The starting design is a minibinder of 83 residues set against a bacterial protein containing a transcription elongation factor GreA/GreB C-terminal domain. Its first and second helices face an acidic patch of the target, while its fourth lies along a glycine-rich loop. All structures and binding effects described here are computed, and none has been measured.

Target sequence: MEKGFLVAQLVEKLRASARAAEAASDAAAEEARDGATPAERREDSRTALEFSRMARAQALRASELRNAIDVLAGFHPAPIARGARVALGALVEIEDEAGEGQTLFLAPVGAGEEIHGPGGDGFFKVVTPNSPIGGALIGRREGESVAVKIRGELREWTLVWIG

Starting design: QKRKISRAFLTELSKAGFAARKIRRGIPINPKQRAYLEASASITSDTVEELLDRDVPDEVELDPEEIKHLKAEAEFVRRIASQ

This is the structural model for those sequences.
Amino acid sequence: MEKGFLVAQLVEKLRASARAAEAASDAAAEEARDGATPAERREDSRTALEFSRMARAQALRASELRNAIDVLAGFHPAPIARGARVALGALVEIEDEAGEGQTLFLAPVGAGEEIHGPGGDGFFKVVTPNSPIGGALIGRREGESVAVKIRGELREWTLVWIG
Amino acid sequence: QKRKISRAFLTELSKAGFAARKIRRGIPINPKQRAYLEASASITSDTVEELLDRDVPDEVELDPEEIKHLKAEAEFVRRIASQ
Repeated sequence: MEKGFLVAQLVEKLRASARAAEAASDAAAEEARDGATPAERREDSRTALEFSRMARAQALRASELRNAIDVLAGFHPAPIARGARVALGALVEIEDEAGEGQTLFLAPVGAGEEIHGPGGDGFFKVVTPNSPIGGALIGRREGESVAVKIRGELREWTLVWIG
Repeated sequence: QKRKISRAFLTELSKAGFAARKIRRGIPINPKQRAYLEASASITSDTVEELLDRDVPDEVELDPEEIKHLKAEAEFVRRIASQ
């Protein structure tokens, strides 16, 4: 599997999110200035502060996303042999006891993002070592099962493929 | 440029795709996974196109690249199911 394609998609997903956060920050900053006319200053000063706080929060989010993009710039995952243990950069397919499956990409950042493989490889969910499922999978081999607690309910997944 | 498609369809195709990938990799599938594969075996790129923008409840927005990928998954499932 060509993993450069997957990393490039994740980078673009994070770039889009960073641009959206930057745009939201700029819009909120403009609202903070425009809401502070002399006639409205006394009644609207709390609203101007709220927009200013929103602008700062969105700027911080954009900065965090750009830091994540920098982490991905150094991330060059190689193929993983089917007999090997799950490590950072692994593609894994897991299924529950009913046979309901997921395809996961274990990346350093970007948990919760969805990307797709080439051809008929479907959509992949990005997890990280800090994700409950990602952390549980580290070090496992094909055929092993892991138990992951989601909203207080323990769910068991079997690792059916690694790459 | 985003278009819409039923979430139920995406879910069913995803289940079939998972089973088809197991077959491609030589991994045994169970009867339930076989049924998922066979239920989607006649889905083509044209089928996907016909299901876009049908204005049904519970839709997902897809950009052009995601639509291209979805069509490729449908054709892959069909190819595997015909073997």

On binder helix 1, R21 and R25 form salt bridges with the target's E93, K22 with its E95 and R24 with its D121, while F18 rests on the strands carrying E93 and G101. On helix 2, Q33 and Y36 hydrogen-bond to the target's E95 and E100, respectively. On helix 4, H69 hydrogen-bonds to the backbone of the target's loop, and E66 pairs with the target's K13. Each round alters the running best, initially this design, and is compared with it.

The first round makes K22P/K32A, and predicted affinity is much lower. No reliable pose emerges. Binder K22 had paired with the target's E95, whereas K32 only grazed its A98 and E100. Proline removes a charge and probably disturbs helix 1, though the two substitutions cannot be judged separately.

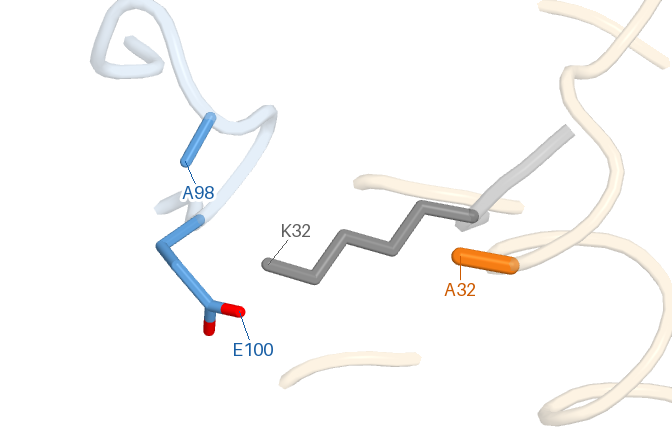
K32A is overlaid on the earlier pose near target A98 and E100, with the old side chain gray, the new one orange and target residues blue. Throughout, dashed lines are the polar contacts of just the one model drawn; only those that persist from model to model count as bonds in the text.

With R25Q, predicted affinity falls sharply, and the binder cannot be placed with confidence. The arginine, on helix 1, had bridged to the target's E93 and lain against its W161. Shorter, neutral glutamine is unlikely to serve both an acid and an aromatic ring.

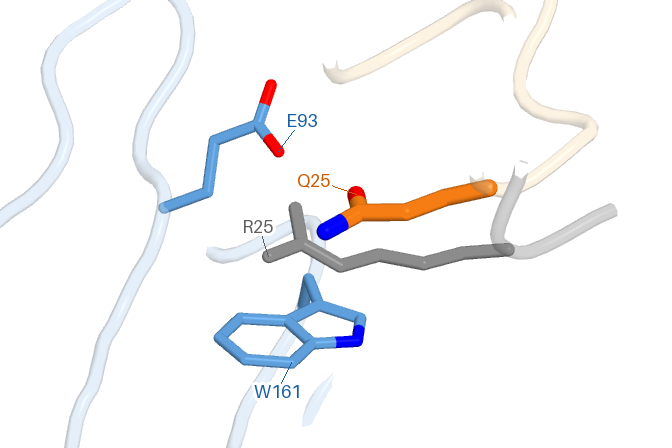
R25Q is shown with target E93 and W161.

E65S/I67V, both on helix 4, gives higher predicted affinity and becomes the running best. Binder S65 hydrogen-bonds to the target's H116, which the glutamate only brushed, and position 67 makes no lasting contact in either form. Binder K32 also gains a salt bridge to the target's E100. The new bonds may help, but neither substitution is tested alone.

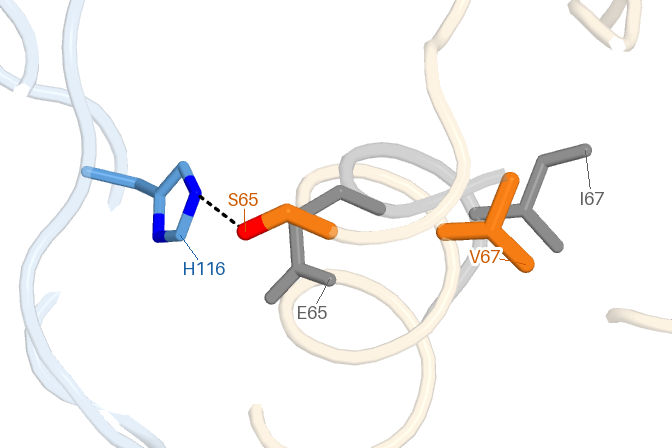
E65S/I67V is shown with target H116.

R21F follows, and predicted affinity is far lower. The arginine had bonded to the target's E93 and T103. Phenylalanine touches several target residues, including F124 and W161, but the pose shifts, and binder R25 and Q33 lose their bonds to the target's E93 and E95. Nonpolar contact seems a poor exchange for this polar network.

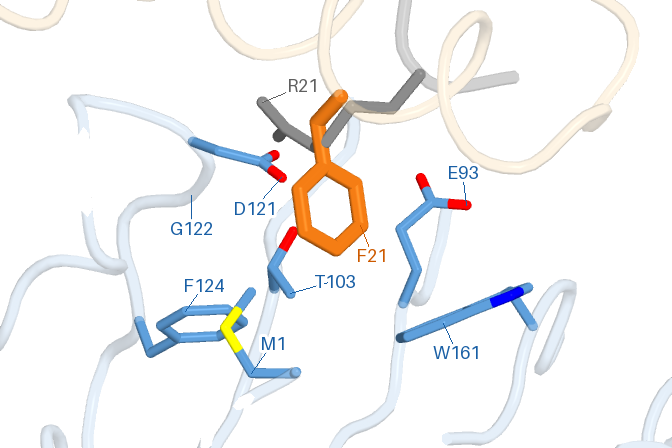
R21F is shown among target E93, T103, D121, F124 and W161.

Enlarging a ring on helix 1 with F18W lowers predicted affinity greatly and leaves no dependable pose. Phenylalanine had nestled against the target's E93, I94, E95 and G101. The bulkier indole may not fit where the helix runs so close to the strands.

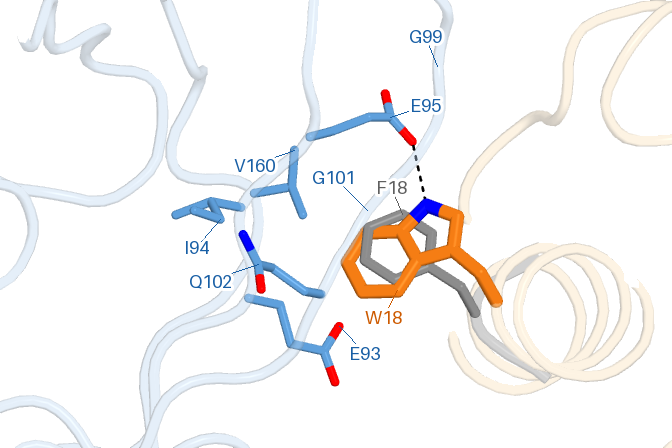
F18W is shown with target E93, I94, E95 and G101.

For R21V/S65N, predicted affinity is again much lower, with the placement uncertain. Valine cannot reproduce the arginine's bonds to the target's E93 and T103, and asparagine may not preserve the serine's bond to its H116. The result agrees with R21F, although either substitution could contribute.

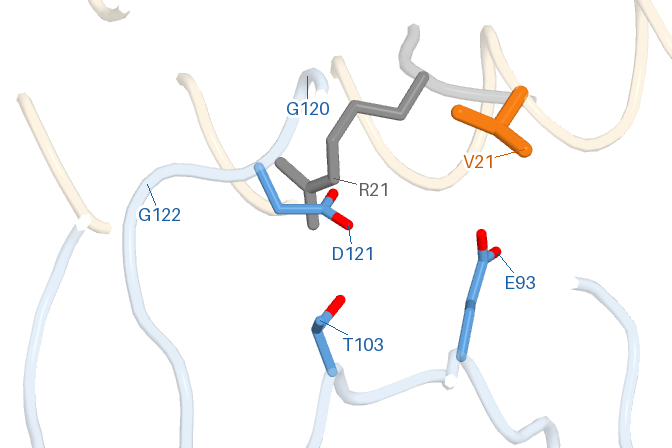
R21V is shown with target E93, T103 and D121.

K22R keeps the positive charge, and predicted affinity drops steeply. The arginine retains the lysine's salt bridge to the target's E95 and also reaches its E93 and V160, while binder F18 loses touch with E95. Crowding is possible, but the contacts do not explain so large a loss.

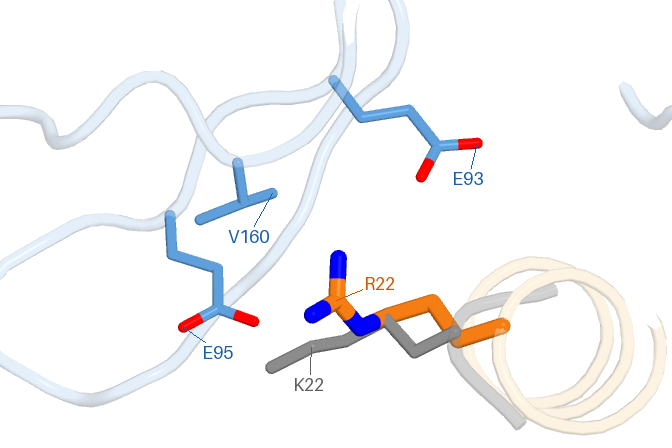
K22R is shown with target E93, E95 and V160.

Under K15Y, on helix 1, predicted affinity is far lower. Tyrosine leans on the target's E100, which the lysine scarcely reached. Meanwhile binder K32 loses its salt bridge to that glutamate, and R21 its bond to the target's T103. A neutral ring may suit this acidic edge less well than a flexible cation.

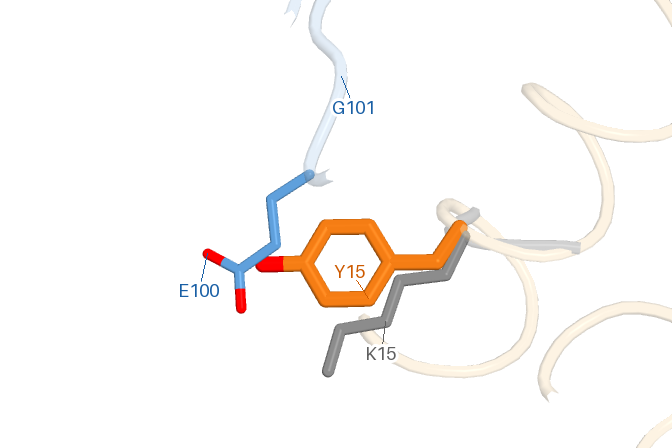
K15Y is shown with target E100 and G101.

N30V, in the loop before helix 2, raises predicted affinity and is carried forward. Asparagine had only skimmed the target's A98 and G99, and valine makes no steady contact, so the interface offers no clear explanation.

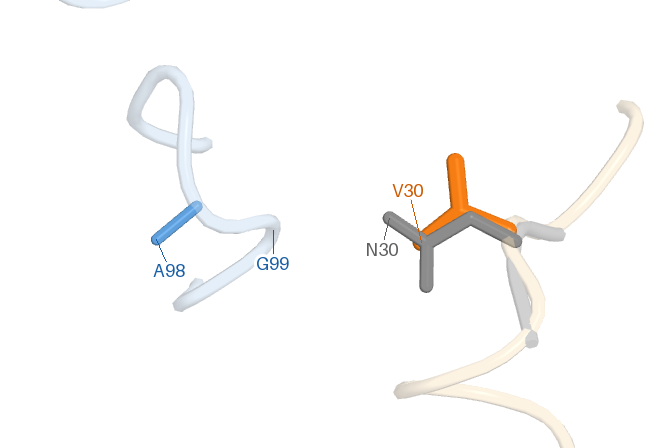
N30V is shown near target A98 and G99.

The pair K32P/L70E makes predicted affinity much lower and yields no trustworthy pose. Proline removes the salt bridge to the target's E100 and may distort helix 2. On helix 4, glutamate puts a charge where leucine lightly touched the target's F123. Either could be responsible.

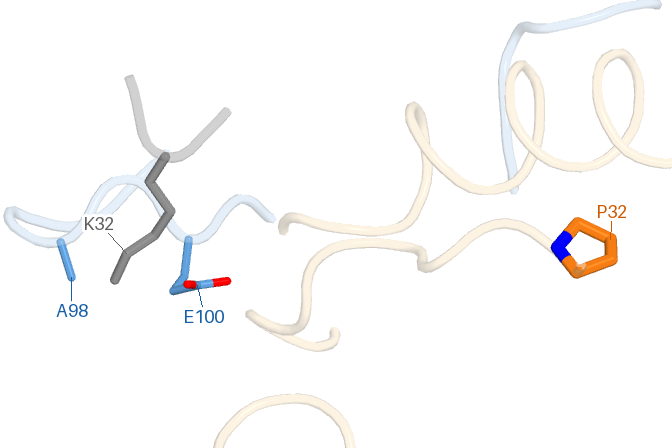
K32P is overlaid on the earlier pose near target A98 and E100.

L10F leaves predicted affinity about the same and is not kept. On helix 1, phenylalanine reaches the target's F123 where leucine had no steady partner, while binder E73 loses contact with the target's G120. The added aromatic contact brings no evident gain here.

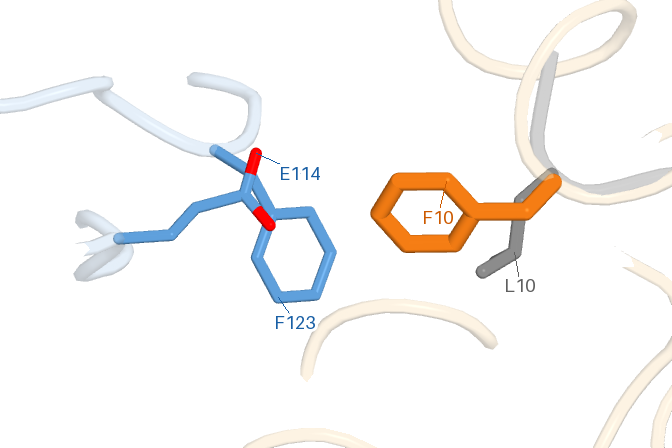
L10F is shown with target E114 and F123.

After Y36K/H69Q, predicted affinity is essentially unchanged, and the running best stands. Binder position 36 gives up its contacts with the target's E100, which pairs with binder K15 instead. Glutamine at 69 keeps the histidine's backbone bond to the target's G119 but loses those to G117 and G122. The lost bonds appear dispensable, or else are compensated.

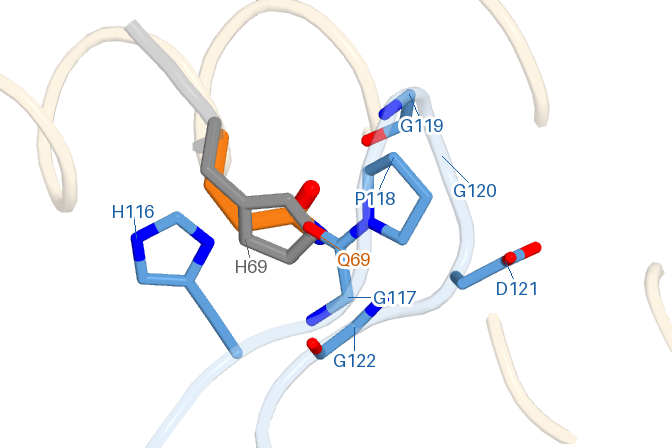
H69Q is shown beside the target segment from H116 to G122.

R25K/L70E brings a large fall in predicted affinity, with no settled pose. Lysine keeps the charge but lacks the flat guanidinium group that may let arginine engage the target's E93 and W161 together. L70E, however, also appeared in an earlier pair that lost its pose, so lysine cannot be singled out.

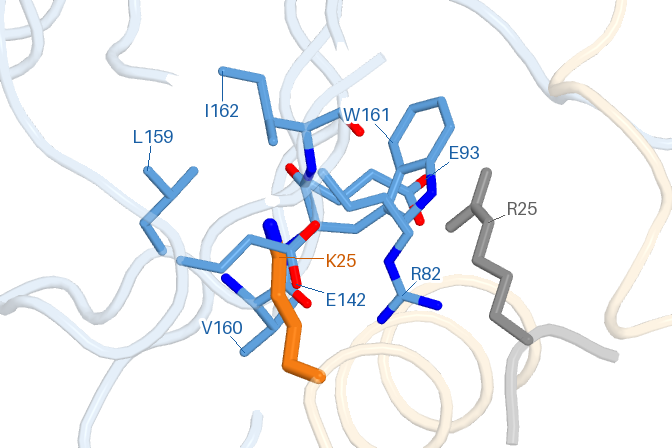
R25K is overlaid on the earlier pose with target R82, E93 and W161.

Combining L10F/H69A gives higher predicted affinity, and both substitutions are kept. Binder F10 meets the target's E114 and F123. Alanine at 69 forfeits the histidine's backbone bonds but still touches the target's H116 and F123. Binder L70 now settles against F123 too, while S65 loses its bond to H116. Since L10F alone changed little, the gain presumably needs H69A, by itself or in partnership. A small side chain may let the neighboring hydrophobic residues close in.

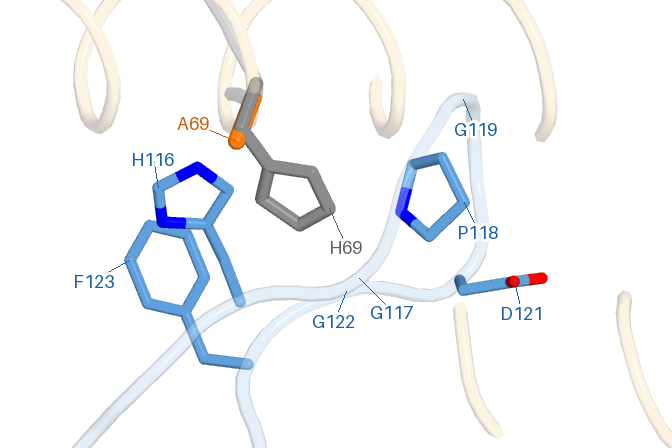
H69A is shown with target H116, G119, G122 and F123.

With F10N/A72N, predicted affinity is lower. Asparagine at 10 loses the ring's contacts with the target's E114 and F123, while asparagine at 72, on helix 4, touches the target's G119 as alanine did. The lost packing is a plausible cause, but it is not isolated.

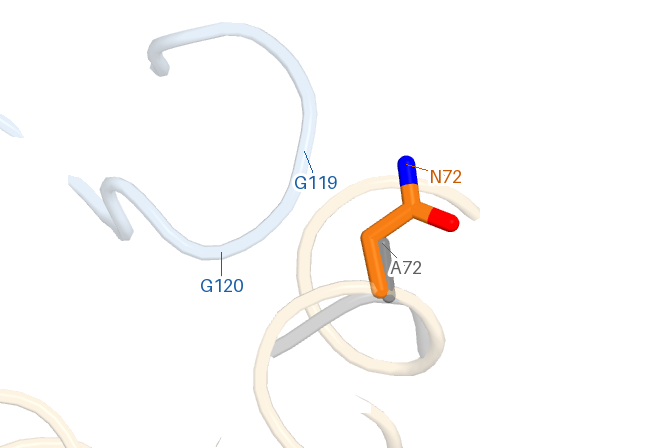
A72N is shown with target G119 and G120.

The best design overall carries L10F/N30V/E65S/I67V/H69A. Its predicted affinity is far higher than that of the start, and its interface is modelled with confidence.

Final design: QKRKISRAFFTELSKAGFAARKIRRGIPIVPKQRAYLEASASITSDTVEELLDRDVPDEVELDPSEVKALKAEAEFVRRIASQ

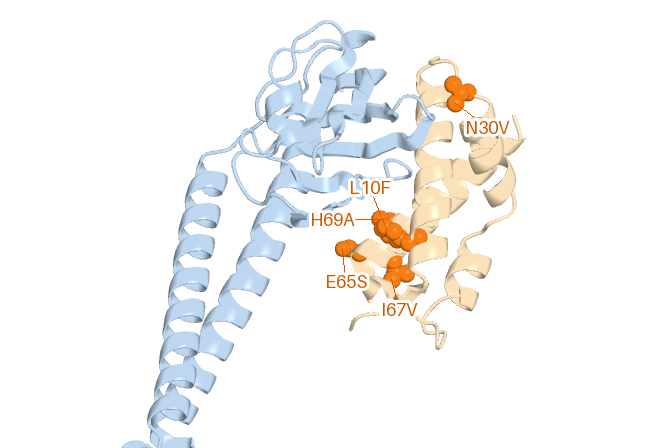
The final complex is shown with the target pale blue, the binder pale orange and the side chains that differ from the start as orange spheres.

The predictions favor a binder that meets the target's acidic patch with particular basic side chains: arginine at 21 and 25 for E93, and lysine at 22 for E95, with phenylalanine at 18 against the strands. Binder R24, K32 and Q33 complete the modelled polar network, though none was varied alone. Around the target's F123, the favored arrangement is hydrophobic, with phenylalanine at 10, alanine at 69 and leucine at 70, and the histidine's bonds to the glycine-rich loop appear unnecessary. Valine at 30 is also favored, as is the S65/V67 pair.

The predictions disfavor removing the charge at binder positions 21 or 25, enlarging F18 or K22, and placing tyrosine at 15. Proline at 22 or 32 and glutamate at 70 also warrant caution, although they appeared only in pairs. On this surface, neither a conserved charge nor additional contact guarantees higher predicted affinity.